# Mutating an antibody against an FG-GAP repeat protein

The target is an FG-GAP repeat protein from Acidobacteriota: MNIKRMLFLMACLLLGVPTWGGHTLTAQEQKVLQNWLAHHPEYRIATDEDCDCADDIRQMKAGWDGAWKPVPDYHPYTATGDFNGDGVEDFAVVVIERSKQENNFALVVFNGPFKSETASPAFMQSGLDLKYQGLFYGPPRPKPYRLLLGRFESDSGVVLIPHGRGYKLSD

The starting antibody Fv, with its heavy chain (HC) and light chain (LC) each numbered sequentially: VH: EVQLQQSGAELVKPGASVKLSCKASGYTFTDYSMHWVKQRPGRGLEWIGRIQVATDLEKYNEKFKSKATLTVDKPSSTAYMQLSSLTSEDSAVYYCARPPDKDIPGLKYWGQGTTLTVSS VL: QAVVTQESALTTSPGETVTLTCRSSTGNLDFVVGVNWVQEKPDHLFTGLIGGTNIRLPGVPARFSGSLIGNKAALTITGAQTEDEAIYFCALILILGIVFGGGTKLTVL

In silico complex, binder last:
């Protein structure tokens, strides 16, 4: 374990310094998600194992020569950030439809602020195949930041684009 | 002065394997990744993959995942690429390349290339 | 996998300004963390010119600059010289991968 990396993470969290789009939900965001899941038992939270991308996760956490700084909290199926540009943190998660064996991933996005745990999603897209893919938000991309979904080694993914009070995926 | 010295030209038969080398000097070998690139005449450049020397973490272009294996020998500051099950499509010039700086995306320093000919 | 498109060939004269372009077939650069420009001279002499889209690399003459123009990356040679006759590749640096363009043969007459 790298003590210097652990101390850096603790300092960033204590000072409220955002780590380029975050991959860990706040306590309130977690409550919103858990309440939604309680009303949608057909879904479970997707895990890192569902991605089958352990080597990519390790490389995101370690950094890539000039392309990425280390992202110690990287998880492919969770992202936080200001996706709609309103200055308030939003979050995205991937869930899996329990009854399906194929095309069973869904992207679910919630807009902040989270004043109660009964928030509804601002966006949901089901029927996806997200094995080997992940969410990306923040640097080293220039501002304005956008939520990206795709493979780690390719530019053939999609972008979450604000649309009305919600979002759409790019073509 | 950063230098990447690659092994000499190879003439091999289809179905064989070959191991190409890239000896680094003029910098701390473990501070940088090593990338490998394929060039066929008239076909441009294809990125094969990279190995992060300090951690041995590898990433491949999907096209080359079953073809290429990247390794390093830290004591000799040498990177290797093994190509397996060779066909005529593998005839090319292969380069090793290193990024310019830890904070700048790209490739700056290139080896002189190794010509591989797979003769049917 | 996205196709990266460059002009196949361009001709310029000493002292002229020439701009080479580079774009993804998807028409945008959202997944690109930086653009790298690489020069190939005979025989197989490669060197990086520009990294991180617009950062001139060590030893590269000041006449070379990189930029984004709309959804395209650009390499500009301001005051081309005869020794700039070469093949120029762009590389799109992705999250954990690299995609090269087809290369532009620059002739300086």
């Amino acid at each position: 374990m790298n003590i210097k990396r652990m101390l850096f993470l603790m300092a960033c969290l204590l000072l409220g310094v955002p780590t380029w789009g975050g991959h860990t939900l706040t306590a309130q965001e977690q409550k919103v998600l858990q309440n939604w899941l309680a009303h949608h038992p057909e879904y479970r939270i997707a895990t890192d194992e569902d991605c089958d991308c352990a080597d990519d996760i390790r490389q995101m956490k370690a950094g890539w020569d000039g392309a990425w700084k280390p992202v110690p909290d990287y998880h492919p199926y969770t992202a936080t950030g200001d996706f709609n540009g309103d200055g308030v943190e939003d979050f995205a998660v991937v869930v899996i439809e329990r009854s399906k064996q194929e095309n069973n991933f869904a992207l679910v996005v919630f807009n902040g602020p989270f004043k109660s745990e009964t928030a509804s999603p601002a966006f949901m897209q089901s029927g996806l195949d997200l094995k080997y893919q992940g969410l990306f938000y923040g640097p080293p991309r220039p501002k304005p930041y956008r939520l990206l979904l795709g493979r780690f080694e390719s530019d053939s993914g999609v972008v979450l684009i604000p649309h009305g009070r919600g979002y759409k995926l790019s073509d | 002065e950063v230098q990447l010295q690659q092994s000499g030209a190879e003439l091999v038969k289809p179905g064989a394997s070959v191991k190409l080398s890239c000896k680094a000097s003029g910098y701390t070998f473990t501070d940088y990744s090593m990338h490998w690139v394929k060039q066929r005449p008239g076909r441009g450049l294809e990125w094969i993959g990279r190995i992060q020397v300090a951690t041995d973490l590898e990433k491949y272009n999907e096209k080359f995942k079953s073809k290429a294996t990247l390794t390093v020998d830290k004591p000799s500051s040498t990177a290797y690429m093994q190509l397996s099950s060779l066909t005529s499509e593998d005839s090319a010039v292969y380069y090793c390349a290193r990024p310019p700086d830890k904070d700048i995306p790209g490739l700056k320093y290139w080896g002189q290339g190794t010509t591989l000919t797979v003769s049917s | 996998q996205a196709v990266v498109t460059q002009e196949s060939a361009l001709t310029t004269s000493p002292g002229e300004t020439v701009t080479l372009t580079c774009r993804s077939s998807t028409g945008n650069l959202d997944f690109v963390v930086g653009v790298n420009w690489v020069q190939e001279k005979p025989d197989h002499l490669f060197t990086g010119l520009i990294g991180g889209t617009n950062i001139r690399l060590p030893g590269v003459p000041a006449r070379f600059s990189g930029s984004l123009i709309g959804n395209k990356a650009a390499l500009t040679i301001t005051g081309a010289q005869t020794e700039d006759e070469a093949i120029y590749f762009c590389a799109l640096i992705l999250i954990l991968g690299i995609v090269f363009g087809g290369g532009t043969k620059l002739t300086v007459l």

The structures and binding effects described here, however plausible, are computed predictions and have not been measured.

1. Is binding to the target preserved in the LC F31L variant? Preserved and improved, the prediction says. In CDR-L1, LC Phe31 lies across target Leu148, Leu149, Gly150, Asp155, Gly157 and Val158. Leucine covers less, touching Leu148, Ser156 and Gly157, but its backbone gains a hydrogen bond to target Arg141. The smaller side chain may let the loop settle more comfortably. This variant becomes the reference, the design on which further mutations are made.

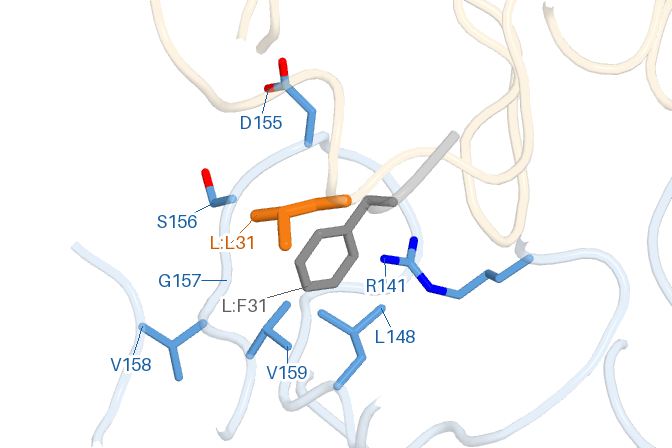
LC F31L beside target Arg141, Leu148 and Asp155 to Val159, with the old side chain gray, the new one orange and the target blue. Each close-up shows one of several predicted models, with close polar atoms joined by dashes; the text follows the consensus of the predictions, so the two can differ.

2. If HC S33R and HC R50Q were made, would binding suffer? Yes, it is predicted to suffer. HC Ser33 hydrogen-bonds to target Asp65, while HC Arg50 bonds to Gln59 and the Gly63 backbone. The new HC Arg33 takes over both of those arginine bonds but loses serine's side-chain bond, and HC Gln50 only rests against target Trp64. Moving the arginine appears to be an uneven trade, so the reference stays.

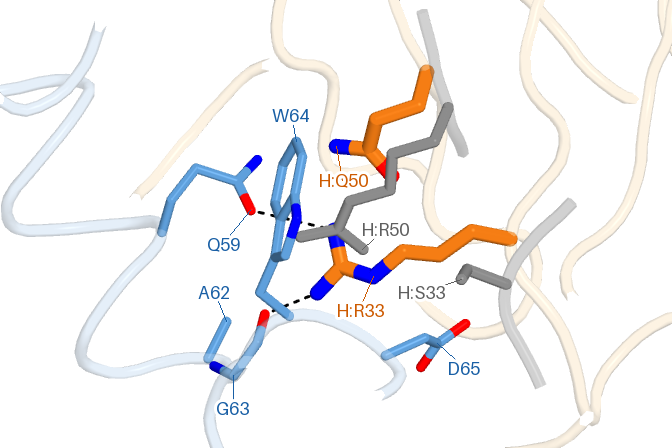
HC S33R and R50Q with target Gln59 and Ala62 to Asp65.

3. What verdict would you give HC E58I with LC D30Y? Favourable; predicted binding goes up. HC position 58, in CDR-H2, holds target Gln59 through its backbone both before and after. LC Asp30 has a backbone bond to target Arg141, whereas tyrosine bonds to the Asp155 backbone and packs against Val159 and Ser170. The ring's added coverage is a plausible source of the gain, though neither mutation is tested alone. Both enter the reference.

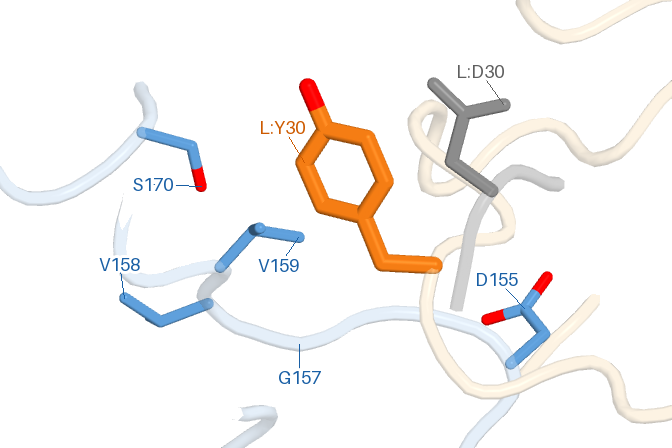
LC D30Y with target Asp155, Gly157, Val158, Val159 and Ser170.

4. Suppose HC P99V and LC L29W were introduced. What would happen to binding? It would be expected to improve. In CDR-H3, HC Val99 keeps proline's contact with target Asp65 but gives up Gly66. LC Trp29 retains leucine's packing and backbone bond with target Asp155 and adds another hydrogen bond to it. Tryptophan offers both a broad surface and an NH donor, which may suit this acidic loop. The credit belongs to the pair, and both are carried forward.

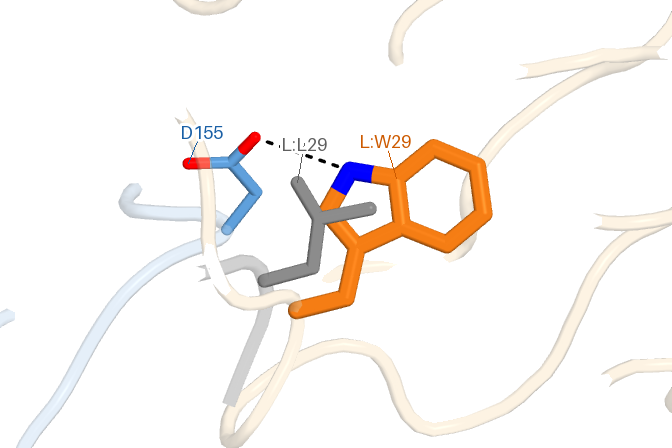
LC L29W next to target Asp155.

5. Is a variant with HC I58Y and LC G27L worth synthesizing for tighter binding? No, it is predicted to bind far worse. HC Tyr58 loses isoleucine's backbone bond to target Gln59. LC Leu27 presses against target Asp155, which glycine only grazes, while LC Trp29 loses its hydrogen bonds to Asp155 and LC Asn28 its bond to Ser156. CDR-L1 may need glycine's flexibility, though either mutation could be responsible.

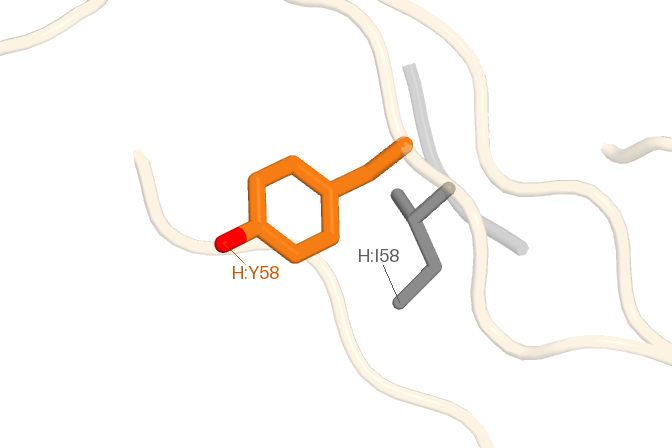
HC I58Y, with no target residue near enough to draw.

6. Is binding lower or higher after HC K59R and LC L31G? Neither; it is modelled as essentially the same. HC Arg59 keeps lysine's salt bridges to target Asp56 and Glu153 and adds Asp55. LC Gly31 sheds leucine's packing, including that on target Leu148, but retains the backbone bond to Asp155. A gain may offset a loss, or neither change may matter much. The reference is unchanged.

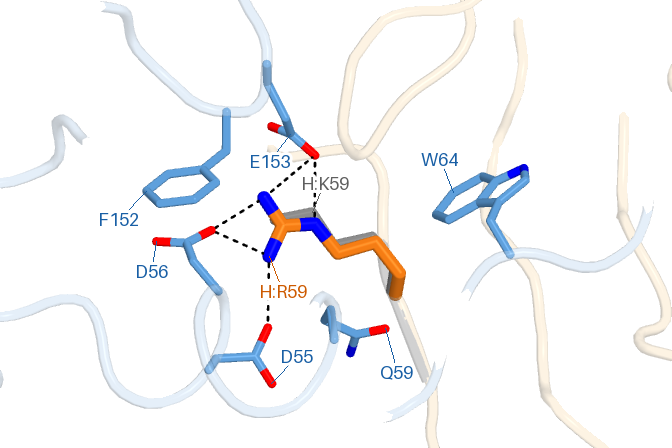
HC K59R among target Asp55, Asp56, Gln59, Trp64, Phe152 and Glu153.

7. Does the HC Q52N variant preserve binding? Yes, predicted binding is essentially preserved. HC Gln52 only brushes target Ala62 and Gly63, and the shorter asparagine makes no lasting contact. Nearby, HC Arg50 gains a salt bridge to target Asp65 without evident benefit. This CDR-H2 side chain seems to contribute little, and the mutation is not kept.

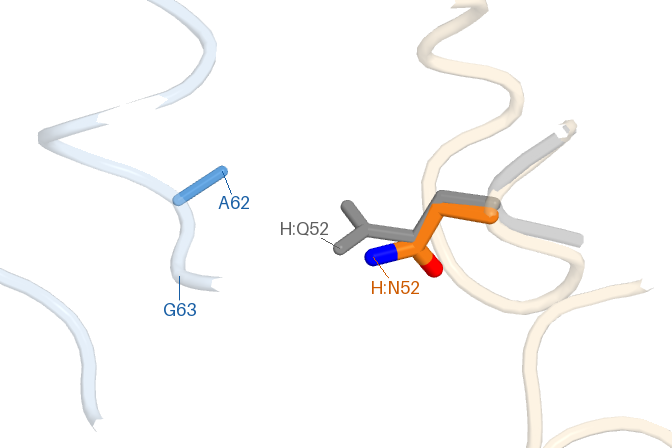
HC Q52N near target Ala62 and Gly63.

8. Would binding suffer if LC V32A were made? Yes, and the predicted loss is large. Alanine keeps the backbone bond to target Arg141 but loses valine's packing on Asp155. LC Asn28 also loses its bonds to target Ser156 and Gly157, and LC Trp29 its backbone bond to Asp155. Other contacts form with Asp155, yet apparently cannot compensate. The branched valine probably braces CDR-L1 against this target loop.

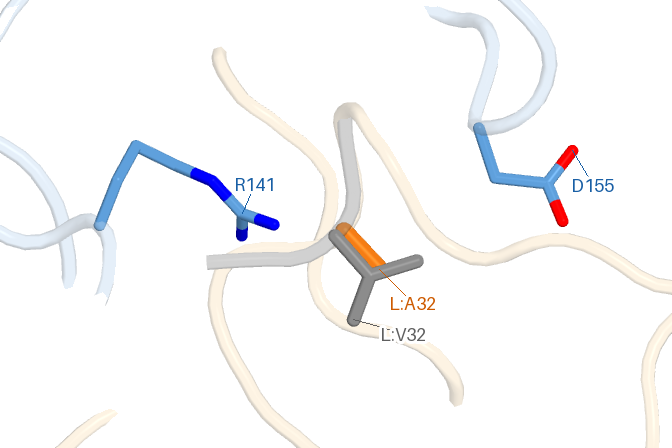
LC V32A with target Arg141 and Asp155.

9. What is the verdict on HC I58M with LC L92Y? Strongly unfavourable; computed binding goes far down. HC Met58 preserves the backbone bond to target Gln59. In CDR-L3, LC Leu92 just reaches target Asp155, while tyrosine has no stable target contact. LC Asn28 and LC Trp29 again lose hydrogen bonds to target Ser156 and Asp155. The bulky ring may displace CDR-L1, although the methionine cannot be ruled out.

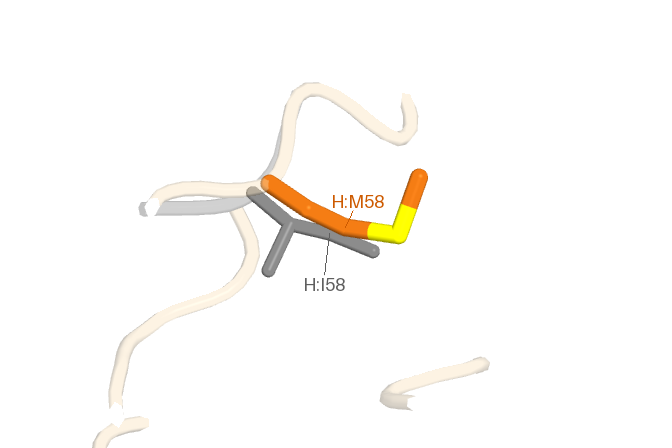
HC I58M, with no target residue within drawing range.

10. Suppose HC I104F were introduced. How would binding respond? The prediction is for little change at all. Isoleucine and phenylalanine both merely skim target Gly66 from CDR-H3. A larger hydrophobic side chain presumably helps only where it has a surface to bury, so the reference keeps isoleucine.

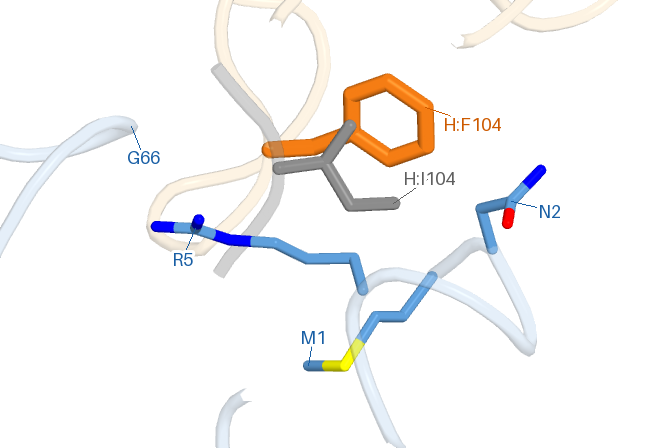
HC I104F with target Met1, Asn2, Arg5 and Gly66.

11. Is LC L94P worth making if the goal is tighter binding? No, its predicted binding is much worse. LC Leu94 lies along target Glu153, Ser154 and Asp155, and proline no longer reaches Asp155. LC Asn28 also loses its hold on target Ser156 and Gly157. Leucine's length and shape may help seat this target loop between CDR-L3 and CDR-L1.

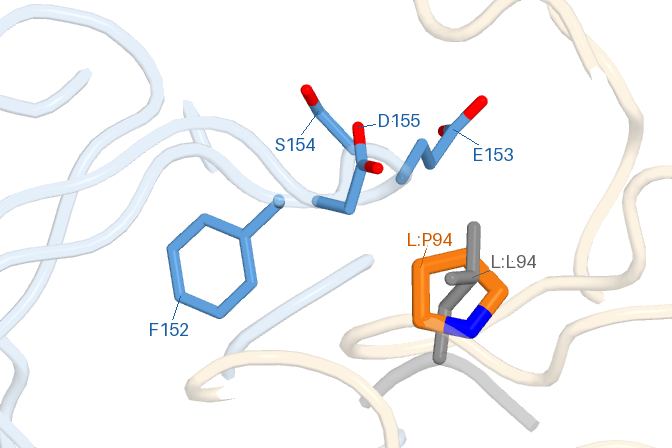
LC L94P alongside target Phe152 to Asp155.

12. Is binding lower or higher with HC R50Q and LC L94F? Far lower, according to the prediction. HC Gln50 bonds to target Gln59 but lacks arginine's contacts with Gly63 and Trp64. LC Phe94 touches target Ser154 and Asp155 but loses leucine's packing on Glu153. The salt bridge from HC Asp103 to target Lys69 also disappears. Both positions were altered in earlier unfavourable variants, so either could contribute.

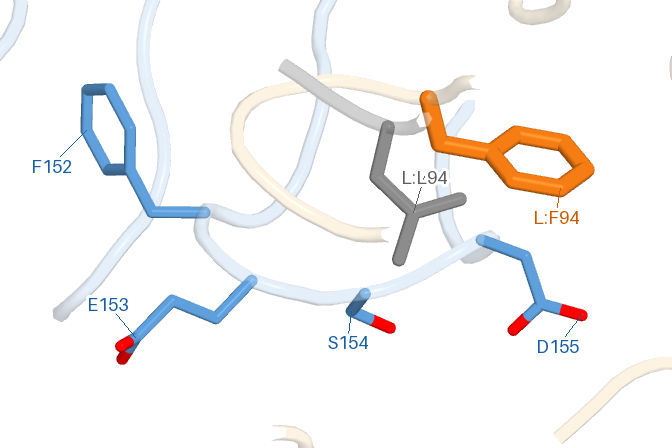
LC L94F alongside target Phe152 to Asp155.

13. Is binding preserved with HC I104N and LC L31F? No, it is predicted to be reduced. HC Asn104, like isoleucine, hardly meets target Gly66. LC Phe31 spreads over the target strands again but loses leucine's backbone bond to Asp155, and LC Asn28 loses its bond to Ser156. Since variant 1 favoured leucine on its own, the returning ring is the likelier cause.

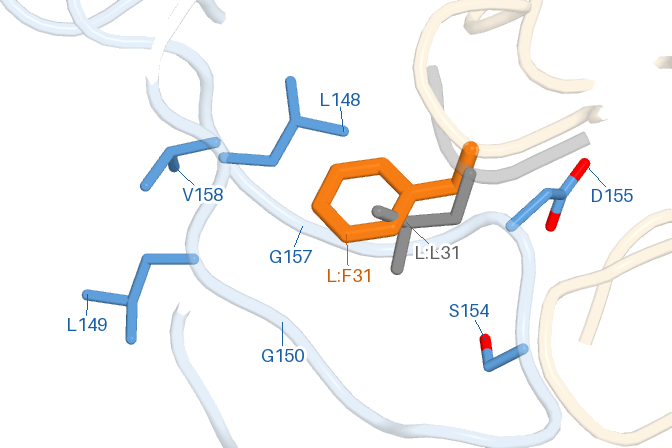
LC L31F with target Leu148 to Gly150, Ser154, Asp155, Gly157 and Val158.

14. If HC Q52N and LC L96P were made, would binding suffer? No, it is expected to hold steady. HC Asn52 again drops glutamine's faint contacts. LC Pro96, which has no backbone NH, loses leucine's hydrogen bond to target Phe152 and its packing on Asp56 and Phe152. It still sits against Gln59, Trp64 and Trp68 and now touches Glu153, which may be enough. Neither mutation is kept.

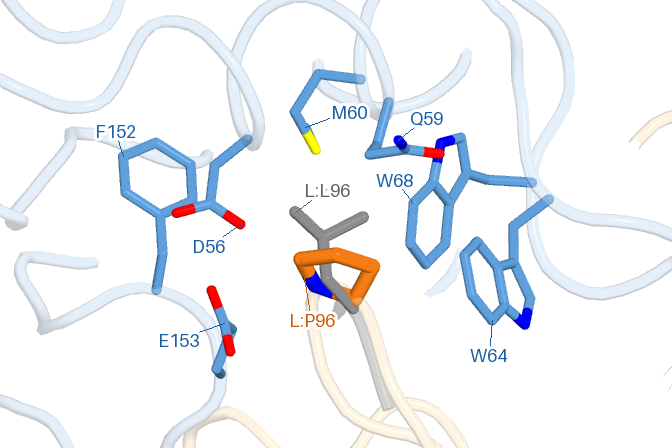
LC L96P with target Asp56, Gln59, Met60, Trp64, Trp68, Phe152 and Glu153.

15. How would you rate HC K102P for binding? Neutral; predicted binding is flat. Lysine and proline both make a backbone hydrogen bond with target Gly66. That bond presumably uses the binder's carbonyl, which proline retains, leaving the side chain with little role. The reference stands.

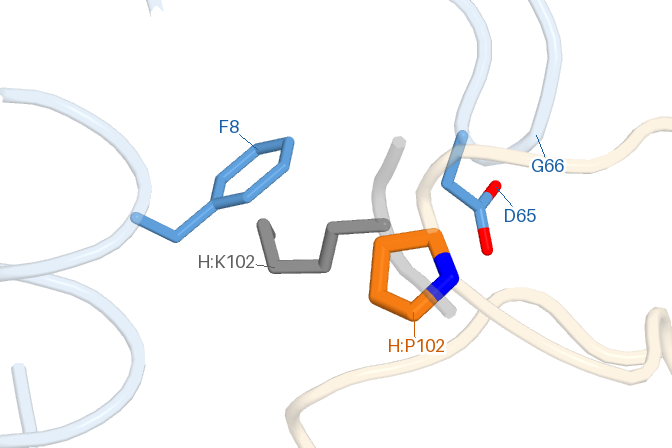
HC K102P with target Phe8, Asp65 and Gly66.

The best design overall is variant 4, which carries HC E58I and P99V with LC L29W, D30Y and F31L. It is predicted to bind far better than the starting antibody, with a confidently modelled interface.

Its sequence is: VH: EVQLQQSGAELVKPGASVKLSCKASGYTFTDYSMHWVKQRPGRGLEWIGRIQVATDLIKYNEKFKSKATLTVDKPSSTAYMQLSSLTSEDSAVYYCARVPDKDIPGLKYWGQGTTLTVSS VL: QAVVTQESALTTSPGETVTLTCRSSTGNWYLVVGVNWVQEKPDHLFTGLIGGTNIRLPGVPARFSGSLIGNKAALTITGAQTEDEAIYFCALILILGIVFGGGTKLTVL

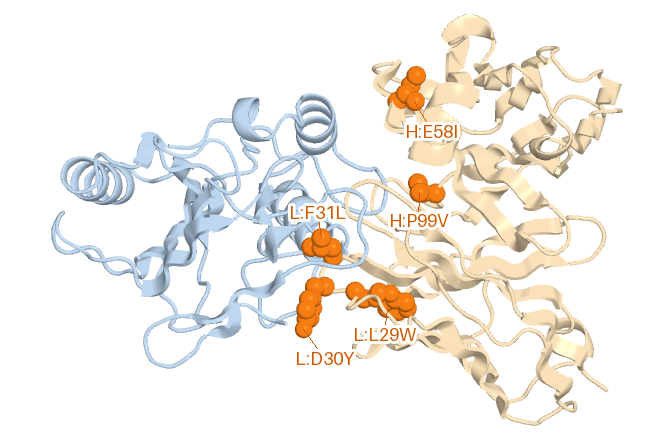
The final complex, with the target pale blue, the binder pale orange and the mutated side chains as orange spheres.

What does this target want from a binder? Above all, the predictions favour a close fit around the target loop from Glu153 to Gly157, centred on Asp155. The best design uses large aromatics at LC 29 and 30, leucine at LC 31 and 94, and a branched valine at LC 32. Hydrogen bonds from LC Asn28 and LC Trp29 to this loop are lost in most of the weakest variants.

Around target Gln59, Trp64 and Asp65, the predictions favour keeping the hydrogen-bonding HC Ser33 and HC Arg50. A positive side chain at HC 59 complements target Asp56 and Glu153, while nonpolar residues at LC 95 and 96 cover Met60, Trp64, Trp68 and Phe152. HC 52, 102 and 104 look tolerant but offer no predicted gain.

The clearest changes to avoid are phenylalanine at LC 31, alanine at LC 32 and proline at LC 94. Added bulk at LC 27, 92 or 94 and replacement of HC Arg50 or HC Ile58 also look risky, though that evidence comes only from paired mutations.